The target is a Toprim domain-containing protein from Archaea.

Target sequence: MSLSRRKFDYILEHVKRLKELSMECPVIVEGARDEQALRAVGVEGEILKVQTAGSVVEFCEGIAARYDEVILFTDLDSAGKRIGKAVKKYLTDKGVKVDDNTAKRLMYALDTAEAENLSKRFEKACRRFRYP

Starting binder sequence: FPPFTITEEMVRATLDFFRRENPEDAAEFERLLARKEELAGQPDSPEGQAVNNRLTKLVWKGRREAARVRRAAQ

Computed backbone of the complex, before any changes:
């Protein structure tokens, strides 16, 4: 389905929001390709990769020890939802504030369930609307 | 799990912000920095890890508070 100017402005708003938030709390992704996609859309803050830990529990314990707020940016397919749900539950139980809304809105608006594809789809949208 | 990634630039910015906006946090941050130096030979000890973890939390707290102050000034 076609991408409207209104939907493109919504995407821009949330990319700008993600960039701002990433300077205030770390962004959690699954792996290195997801990190690359977020860097390509201009995320400059700290990105933490679940796949660098031996387990989800180990990852979440390290997060809870170091951070009070995080952005969760895992995939929206069945495997990514399972990982994201587990991470969110562990961190919330430890008192960590979790924002998973920005990621969901961006991926839905760009019609992708995979964070690694975000930059390619954003770049395509930018070309269509001649955004620099 | 990723190593401690807080840069010297982030530390300076955090301390400068807390000295202006939250003297109690500045005092805690300074004590933790001094303790980190004392523990430089044993960073993986339980206390070394706890100091690094608390410093990390304070750096990110400062960054969020600085952002809130900037937005409130608009």
């Amino acid at each position: 389905m076609s991408l409207s100017r209104r939907k493109f402005d919504y995407i821009l708003e949330h990319v700008k929001r993600l960039k701002e938030l990433s300077m205030e709390c770390p962004v959690i992704v699954e792996g290195a390709r997801d990190e690359q996609a977020l860097r390509a859309v201009g995320v400059e803050g700290e990105i933490l990769k679940v796949q660098t830990a031996g387990s989800v529990v180990e990852f979440c314990e390290g997060i809870a020890a170091r951070y009070d707020e995080v952005i969760l940016f895992t995939d929206l397919d069945s495997a990514g939802k399972r990982i994201g749900k587990a991470v969110k539950k562990y961190l919330t139980d430890k008192g960590v504030k979790v924002d998973d809304n920005t990621a969901k809105r961006l991926m839905y608006a760009l019609d992708t369930a995979e964070a690694e594809n975000l930059s390619k789809r954003f770049e395509k949208a930018c070309r269509r609307f001649r955004y620099p | 799990f990723p190593p401690f990634t807080i840069t010297e630039e982030m530390v300076r910015a955090t301390l400068d912000f807390f000295r202006r906006e939250n003297p109690e946090d500045a005092a805690e941050f300074e004590r933790l920095l001094a303790r980190k130096e004392e523990l430089a030979g044993q960073p993986d000890s339980p206390e070394g890890q706890a100091v690094n973890n608390r410093l990390t939390k304070l750096v990110w707290k400062g960054r969020r508070e600085a952002a809130r102050v900037r937005r409130a000034a608009q």

All structures and binding changes here are computational predictions, not measurements.

## Candidate 1

Is the R63V/R71Y binder predicted to hold the target more weakly than the starting design, or more strongly? Far more weakly, so the start remains the incumbent. On the binder's third helix, R63 hydrogen-bonds to the backbone of target M23, and R71 forms a salt bridge with target E24. Valine cannot make that hydrogen bond and tyrosine lacks the charge, so either change could explain why no reliable pose emerges.

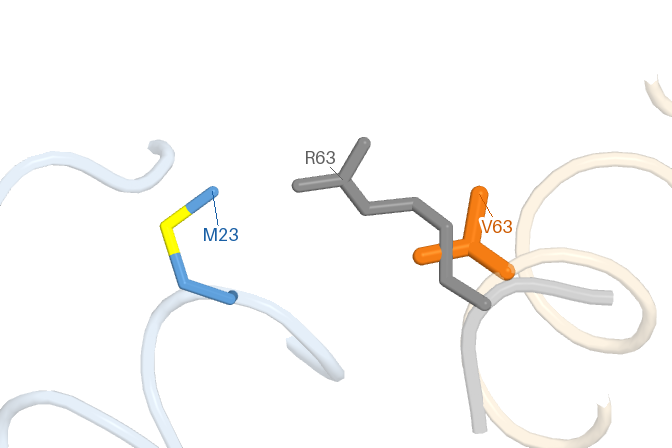
R63V beside target M23, with the old side chain gray, the new one orange and target residues blue. Only one of the repeated predictions is pictured each time, with dashes for its possible hydrogen bonds; a bond that most other predictions lack is treated as absent in the text.

## Candidate 2

What is the expected affinity change for F1Y/T56F/A67K? A large decrease, with no dependable placement on the target. In the incumbent, F1 at the binder's looped tip rests against target F59, G62, I63 and R66. On the third helix, T56 meets target R66 and Y67, and A67 meets target E24. Every replacement is larger, so crowding is plausible, but none can be singled out.

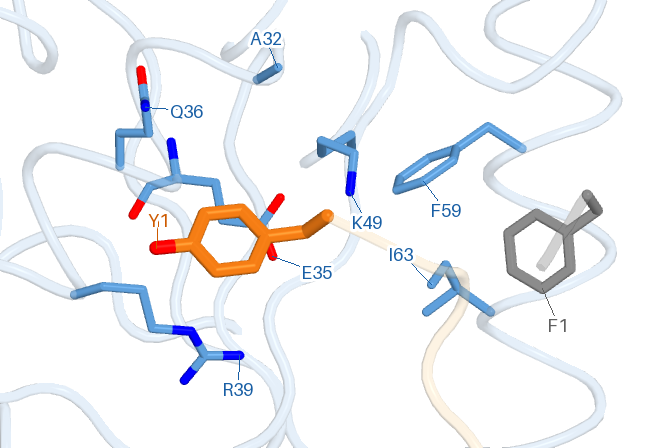
F1Y laid onto the earlier pose, with target residues including K49, F59 and I63.

## Candidate 3

If W60Y went into the binder, would the modelled complex be more or less stable? Much less stable. W60, on the third helix, spreads its double ring across target M23, E24, C25, E46 and Y67. The variant has no trustworthy pose, suggesting that in this sequence the smaller ring cannot anchor the helix well enough.

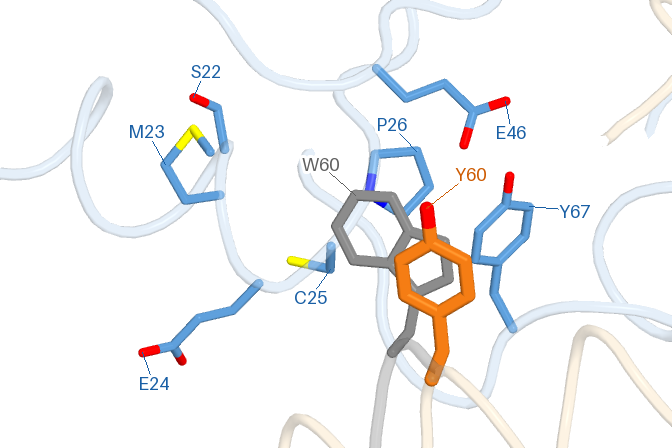
W60Y among target residues including M23, E24, C25, E46 and Y67.

## Candidate 4

Would F1A/T56E be expected to bind more weakly than the incumbent, or more strongly? More weakly. The binder shifts to a different pose, where neither new residue keeps steady contact with the target. Alanine removes the ring that lay against target F59 and I63, while glutamate brings a charge to the snug site by target R66 and Y67. Either could unsettle the original fit.

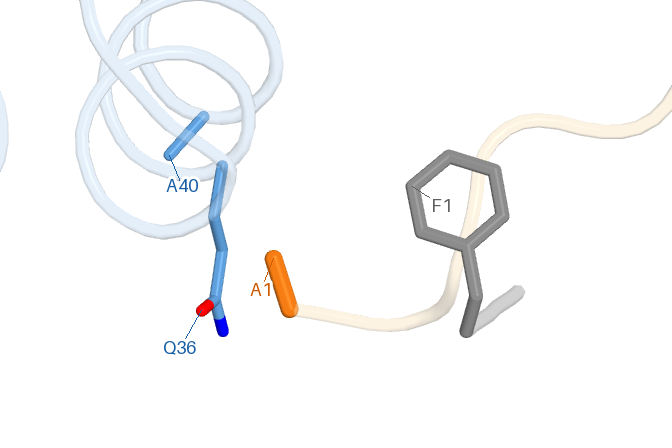
F1A near target Q36 and A40, with the old binder laid onto the new pose.

## Candidate 5

How does predicted affinity respond to R64K? It falls. R64, on the third helix, forms salt bridges with target D68 and E69, whereas lysine pairs with E24 and E69. Binder W60 gains contact with target P26, but R63 loses its hydrogen bond to target M23 and R68 its salt bridge to target E69. Positive charge alone seems insufficient: arginine's broad, branched tip may better organize this polar network.

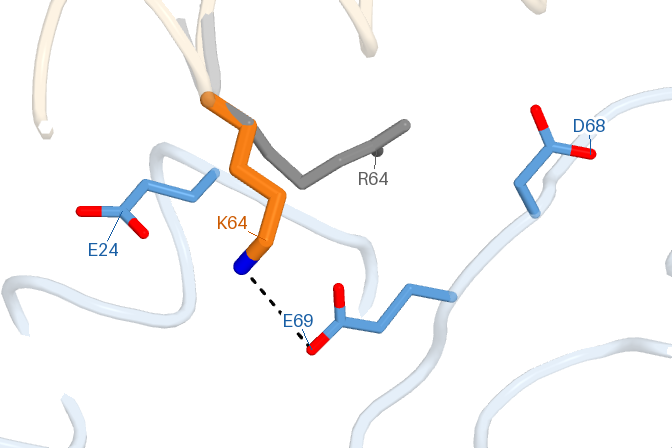
R64K with target E24, D68 and E69.

## Candidate 6

With R63P/R64K, is the computed complex more or less stable? Far less stable, and no convincing pose is found. Besides the lysine already seen to be unfavorable, proline removes the side chain that bonded to target M23. Having no backbone amide hydrogen, it may also disrupt the binding helix.

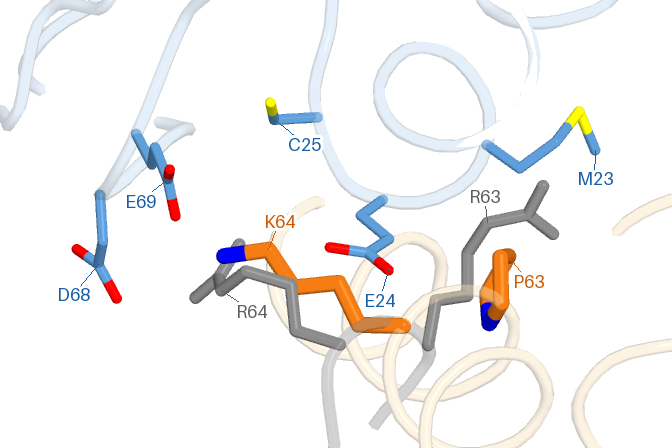
R63P/R64K near target M23, E24, C25, D68 and E69.

## Candidate 7

Does T56Y/R64N weaken or strengthen predicted binding? It weakens it greatly, leaving the binder's position uncertain. Short, neutral asparagine cannot reproduce R64's salt bridges to target D68 and E69. Tyrosine may also be too bulky where threonine met target R66 and Y67, though the effects cannot be separated.

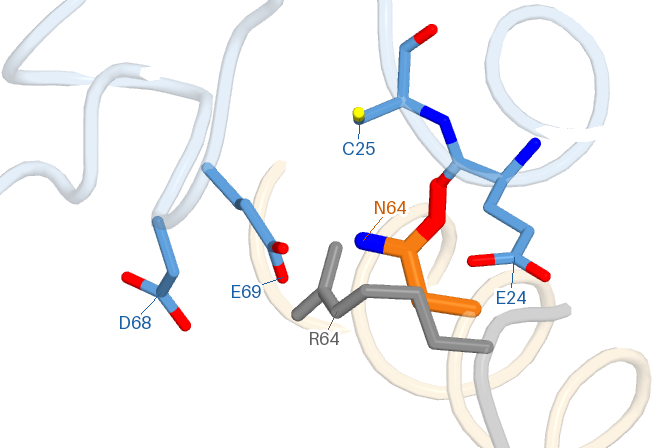
R64N with target E24, C25, D68 and E69.

## Candidate 8

What affinity change is expected from P2H/K57G? A steep drop, without a reliable pose. P2, in the opening loop, only grazes target T52 and R66. K57, on the third helix, lies along target A65 to Y67, hydrogen-bonds to the backbone at A64 and R66, and pairs with D68. Glycine removes that side chain and tends to loosen helices, making it the likelier, though unproven, cause.

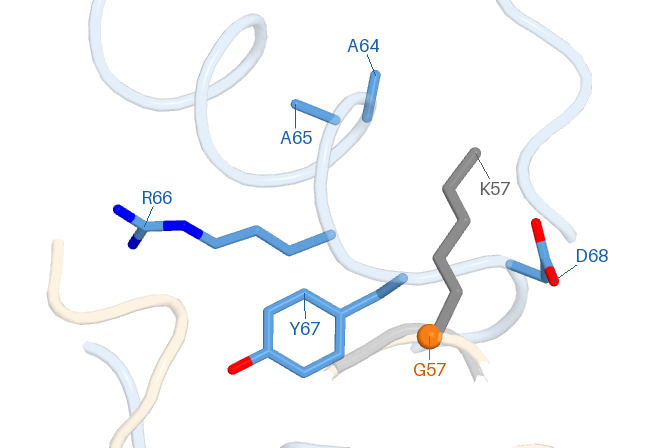
K57G laid onto the earlier pose, beside target A64 to D68.

## Candidate 9

Would K57Y/A67V/R68P make the modelled complex more or less stable? Much less stable, with no clear docking position. The changes remove the positive charges that binder K57 and R68 offered target D68 and E69, and add a branched side chain beside target E24. Lost charge pairing and a proline-distorted helix are both plausible explanations.

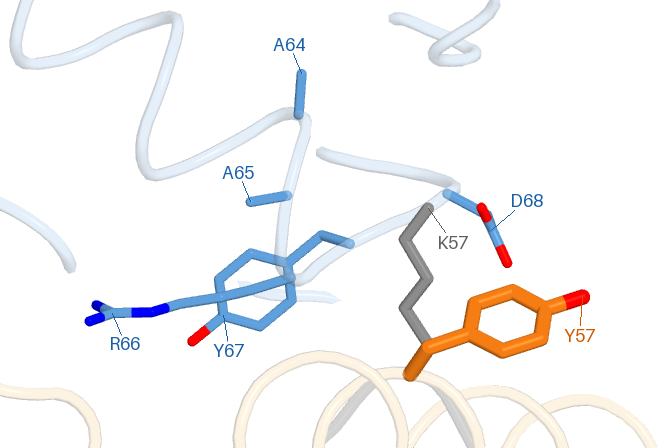
K57Y laid onto the earlier pose, next to target A64 to D68.

## Candidate 10

Is F1M/K36Y predicted to bind more weakly or more strongly? More strongly, and it becomes the incumbent. M1 keeps contact with target F59, G62 and I63 and trades R66 for L48, perhaps because a flexible, nonpolar chain molds well to this patch. Binder W60 gains target P26, while N53 and K57 lose some contacts around target A65 and R66. Position 36, on the second helix, has no steady target contact before or after, but could still share the credit.

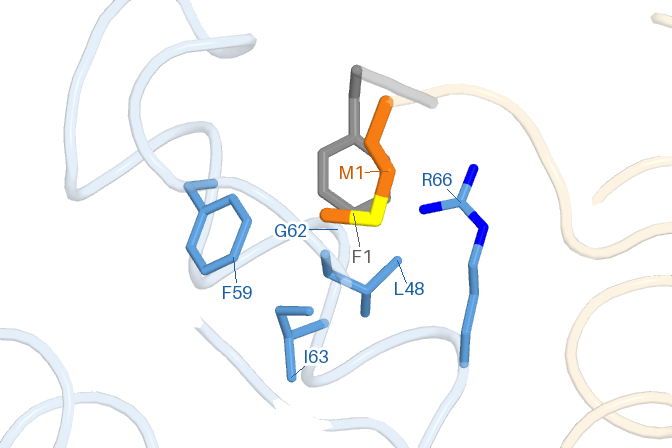
F1M with target L48, F59, G62, I63 and R66.

## Candidate 11

What should P3L/R64P/R71P do to computed affinity? Lower it sharply; no credible pose remains. P3, in the opening loop, merely brushes target R66. The arginines do more: R64 bonds to the backbone of target E24 and pairs with E69, while R71 pairs with target E24. Prolines erase those interactions and probably deform the helix.

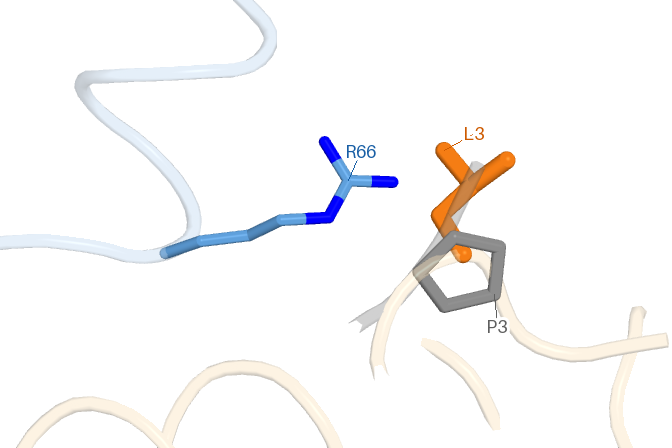
P3L laid onto the earlier pose, near target R66.

## Candidate 12

If T56V went into the incumbent, would the predicted complex be more or less stable? Less stable. Valine swaps threonine's hydroxyl for a methyl and touches target Y67 as well as R66. Binder N53 regains contact with target R66, and R64 with D68. However, M1 loses target I63, and R64 its bond to the backbone of target E24. Those losses may outweigh the gains here.

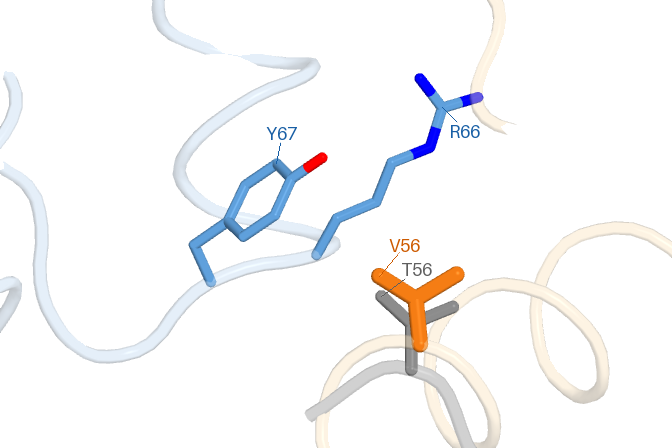
T56V against target R66 and Y67.

## Candidate 13

Would T56V/V59I/W60Y be expected to bind more weakly than the incumbent, or more strongly? More strongly, and all three changes are carried forward. Y60 gives up target M23 but rests on E24, C25, P26 and Y67, and hydrogen-bonds to E46. V56 adds target Y67, while position 59, on the same helix, still makes no lasting target contact. Binder P2 and N53 gain hydrogen bonds to target R66, though K57 loses its bond to A64 and R68 its salt bridge to E69.

T56V and W60Y each fared poorly alone, the latter in the starting sequence. Their value evidently depends on the surrounding residues, and no single change can claim this gain.

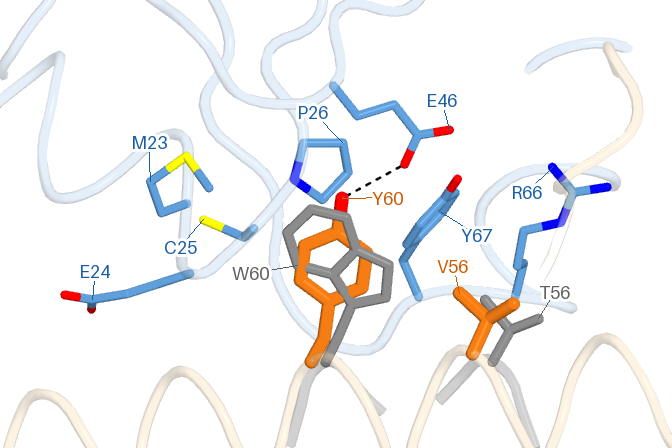
T56V/W60Y with target residues including E24, P26, E46, R66 and Y67.

## Candidate 14

What is the expected affinity change for F17V? An increase, making this the incumbent. Position 17, on the first helix, has no steady target contact with either side chain, and the only interface difference is that binder N53 loses its hydrogen bond to target R66. The contacts do not explain the gain; altered packing within the binder is one possibility.

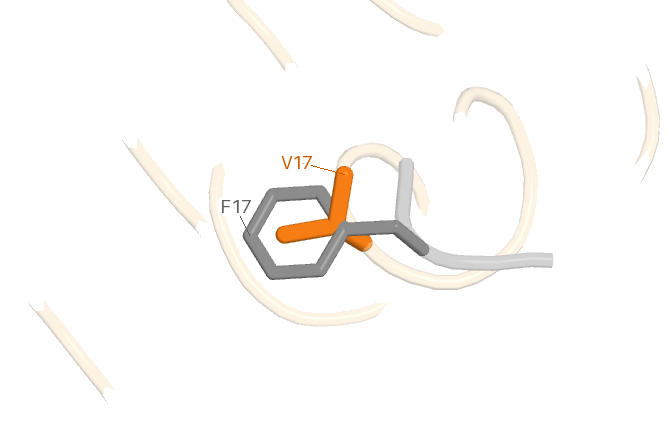
F17V, with no target residue close enough to be drawn.

## Candidate 15

With N53S/A67L, is the modelled complex more or less stable? Far less stable, and its pose is unresolved. N53, on the third helix, lies against target A65 and R66, which the shorter serine may not reach. Leucine may be too large where alanine sat against target E24.

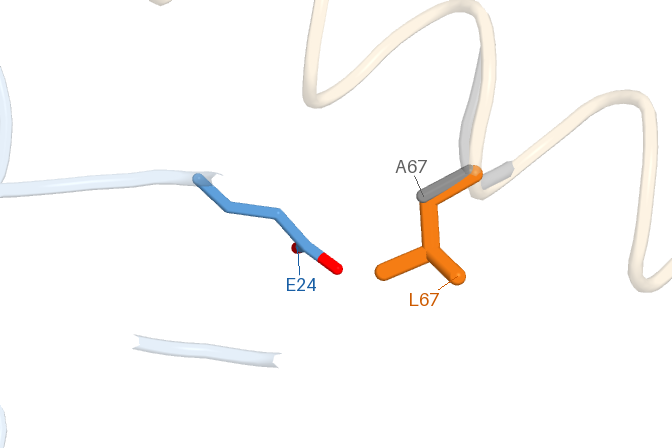
A67L laid onto the earlier pose, beside target E24.

## Candidate 16

Does the binder change E24G/Y36K weaken or strengthen predicted binding? It weakens it greatly, leaving no dependable pose. Both positions are on the binder's second helix and had no steady target contact, so lost contacts offer no explanation. Glycine may destabilize that helix, or restoring lysine may undo an indirect benefit of Y36.

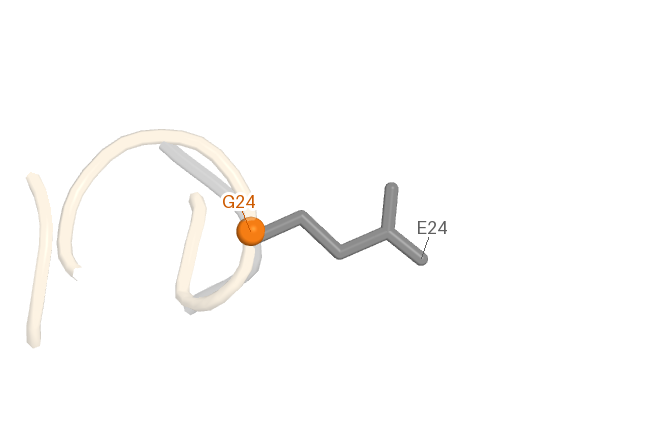
Binder E24G laid onto the earlier pose, with no target residue near enough to be drawn.

## The final design

The best overall is candidate 14, which carries F1M/F17V/K36Y/T56V/V59I/W60Y. It is predicted to bind far more strongly than the start, and its interface is modelled with confidence.

Final binder sequence: MPPFTITEEMVRATLDVFRRENPEDAAEFERLLARYEELAGQPDSPEGQAVNNRLVKLIYKGRREAARVRRAAQ

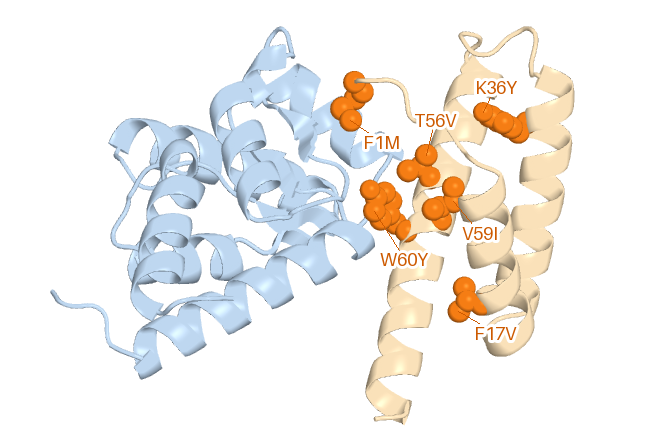
The whole final complex, with the target pale blue, the binder pale orange and side chains that differ from the start as orange spheres.

## What does this target want from a binder?

The predictions favor an interface carried by the third helix and the opening loop. At position 1, they favor a sizable nonpolar side chain, with methionine ending up against target L48, G62, I63 and R66. Position 60 suits an aromatic ring over target E24 to P26 and Y67. Tyrosine there also bonds to target E46, but was favored only alongside other changes. A compact residue at 56 fits against target R66 and Y67, with N53 beside A65 and R66 and a small alanine at 67 beside E24.

Around these, the predictions favor long, positive side chains: K57 for target D68, R63 for the M23 backbone, R64 for E69 and the E24 backbone, and R71 for E24. At 64, even lysine is a poorer substitute.

They disfavor removing those charges, adding bulk at 56 or 67, and putting proline or glycine into the helices, although these warnings come from combined changes. Positions away from the interface matter too, as F17V shows, and a change that loses alone may still belong in a better combination.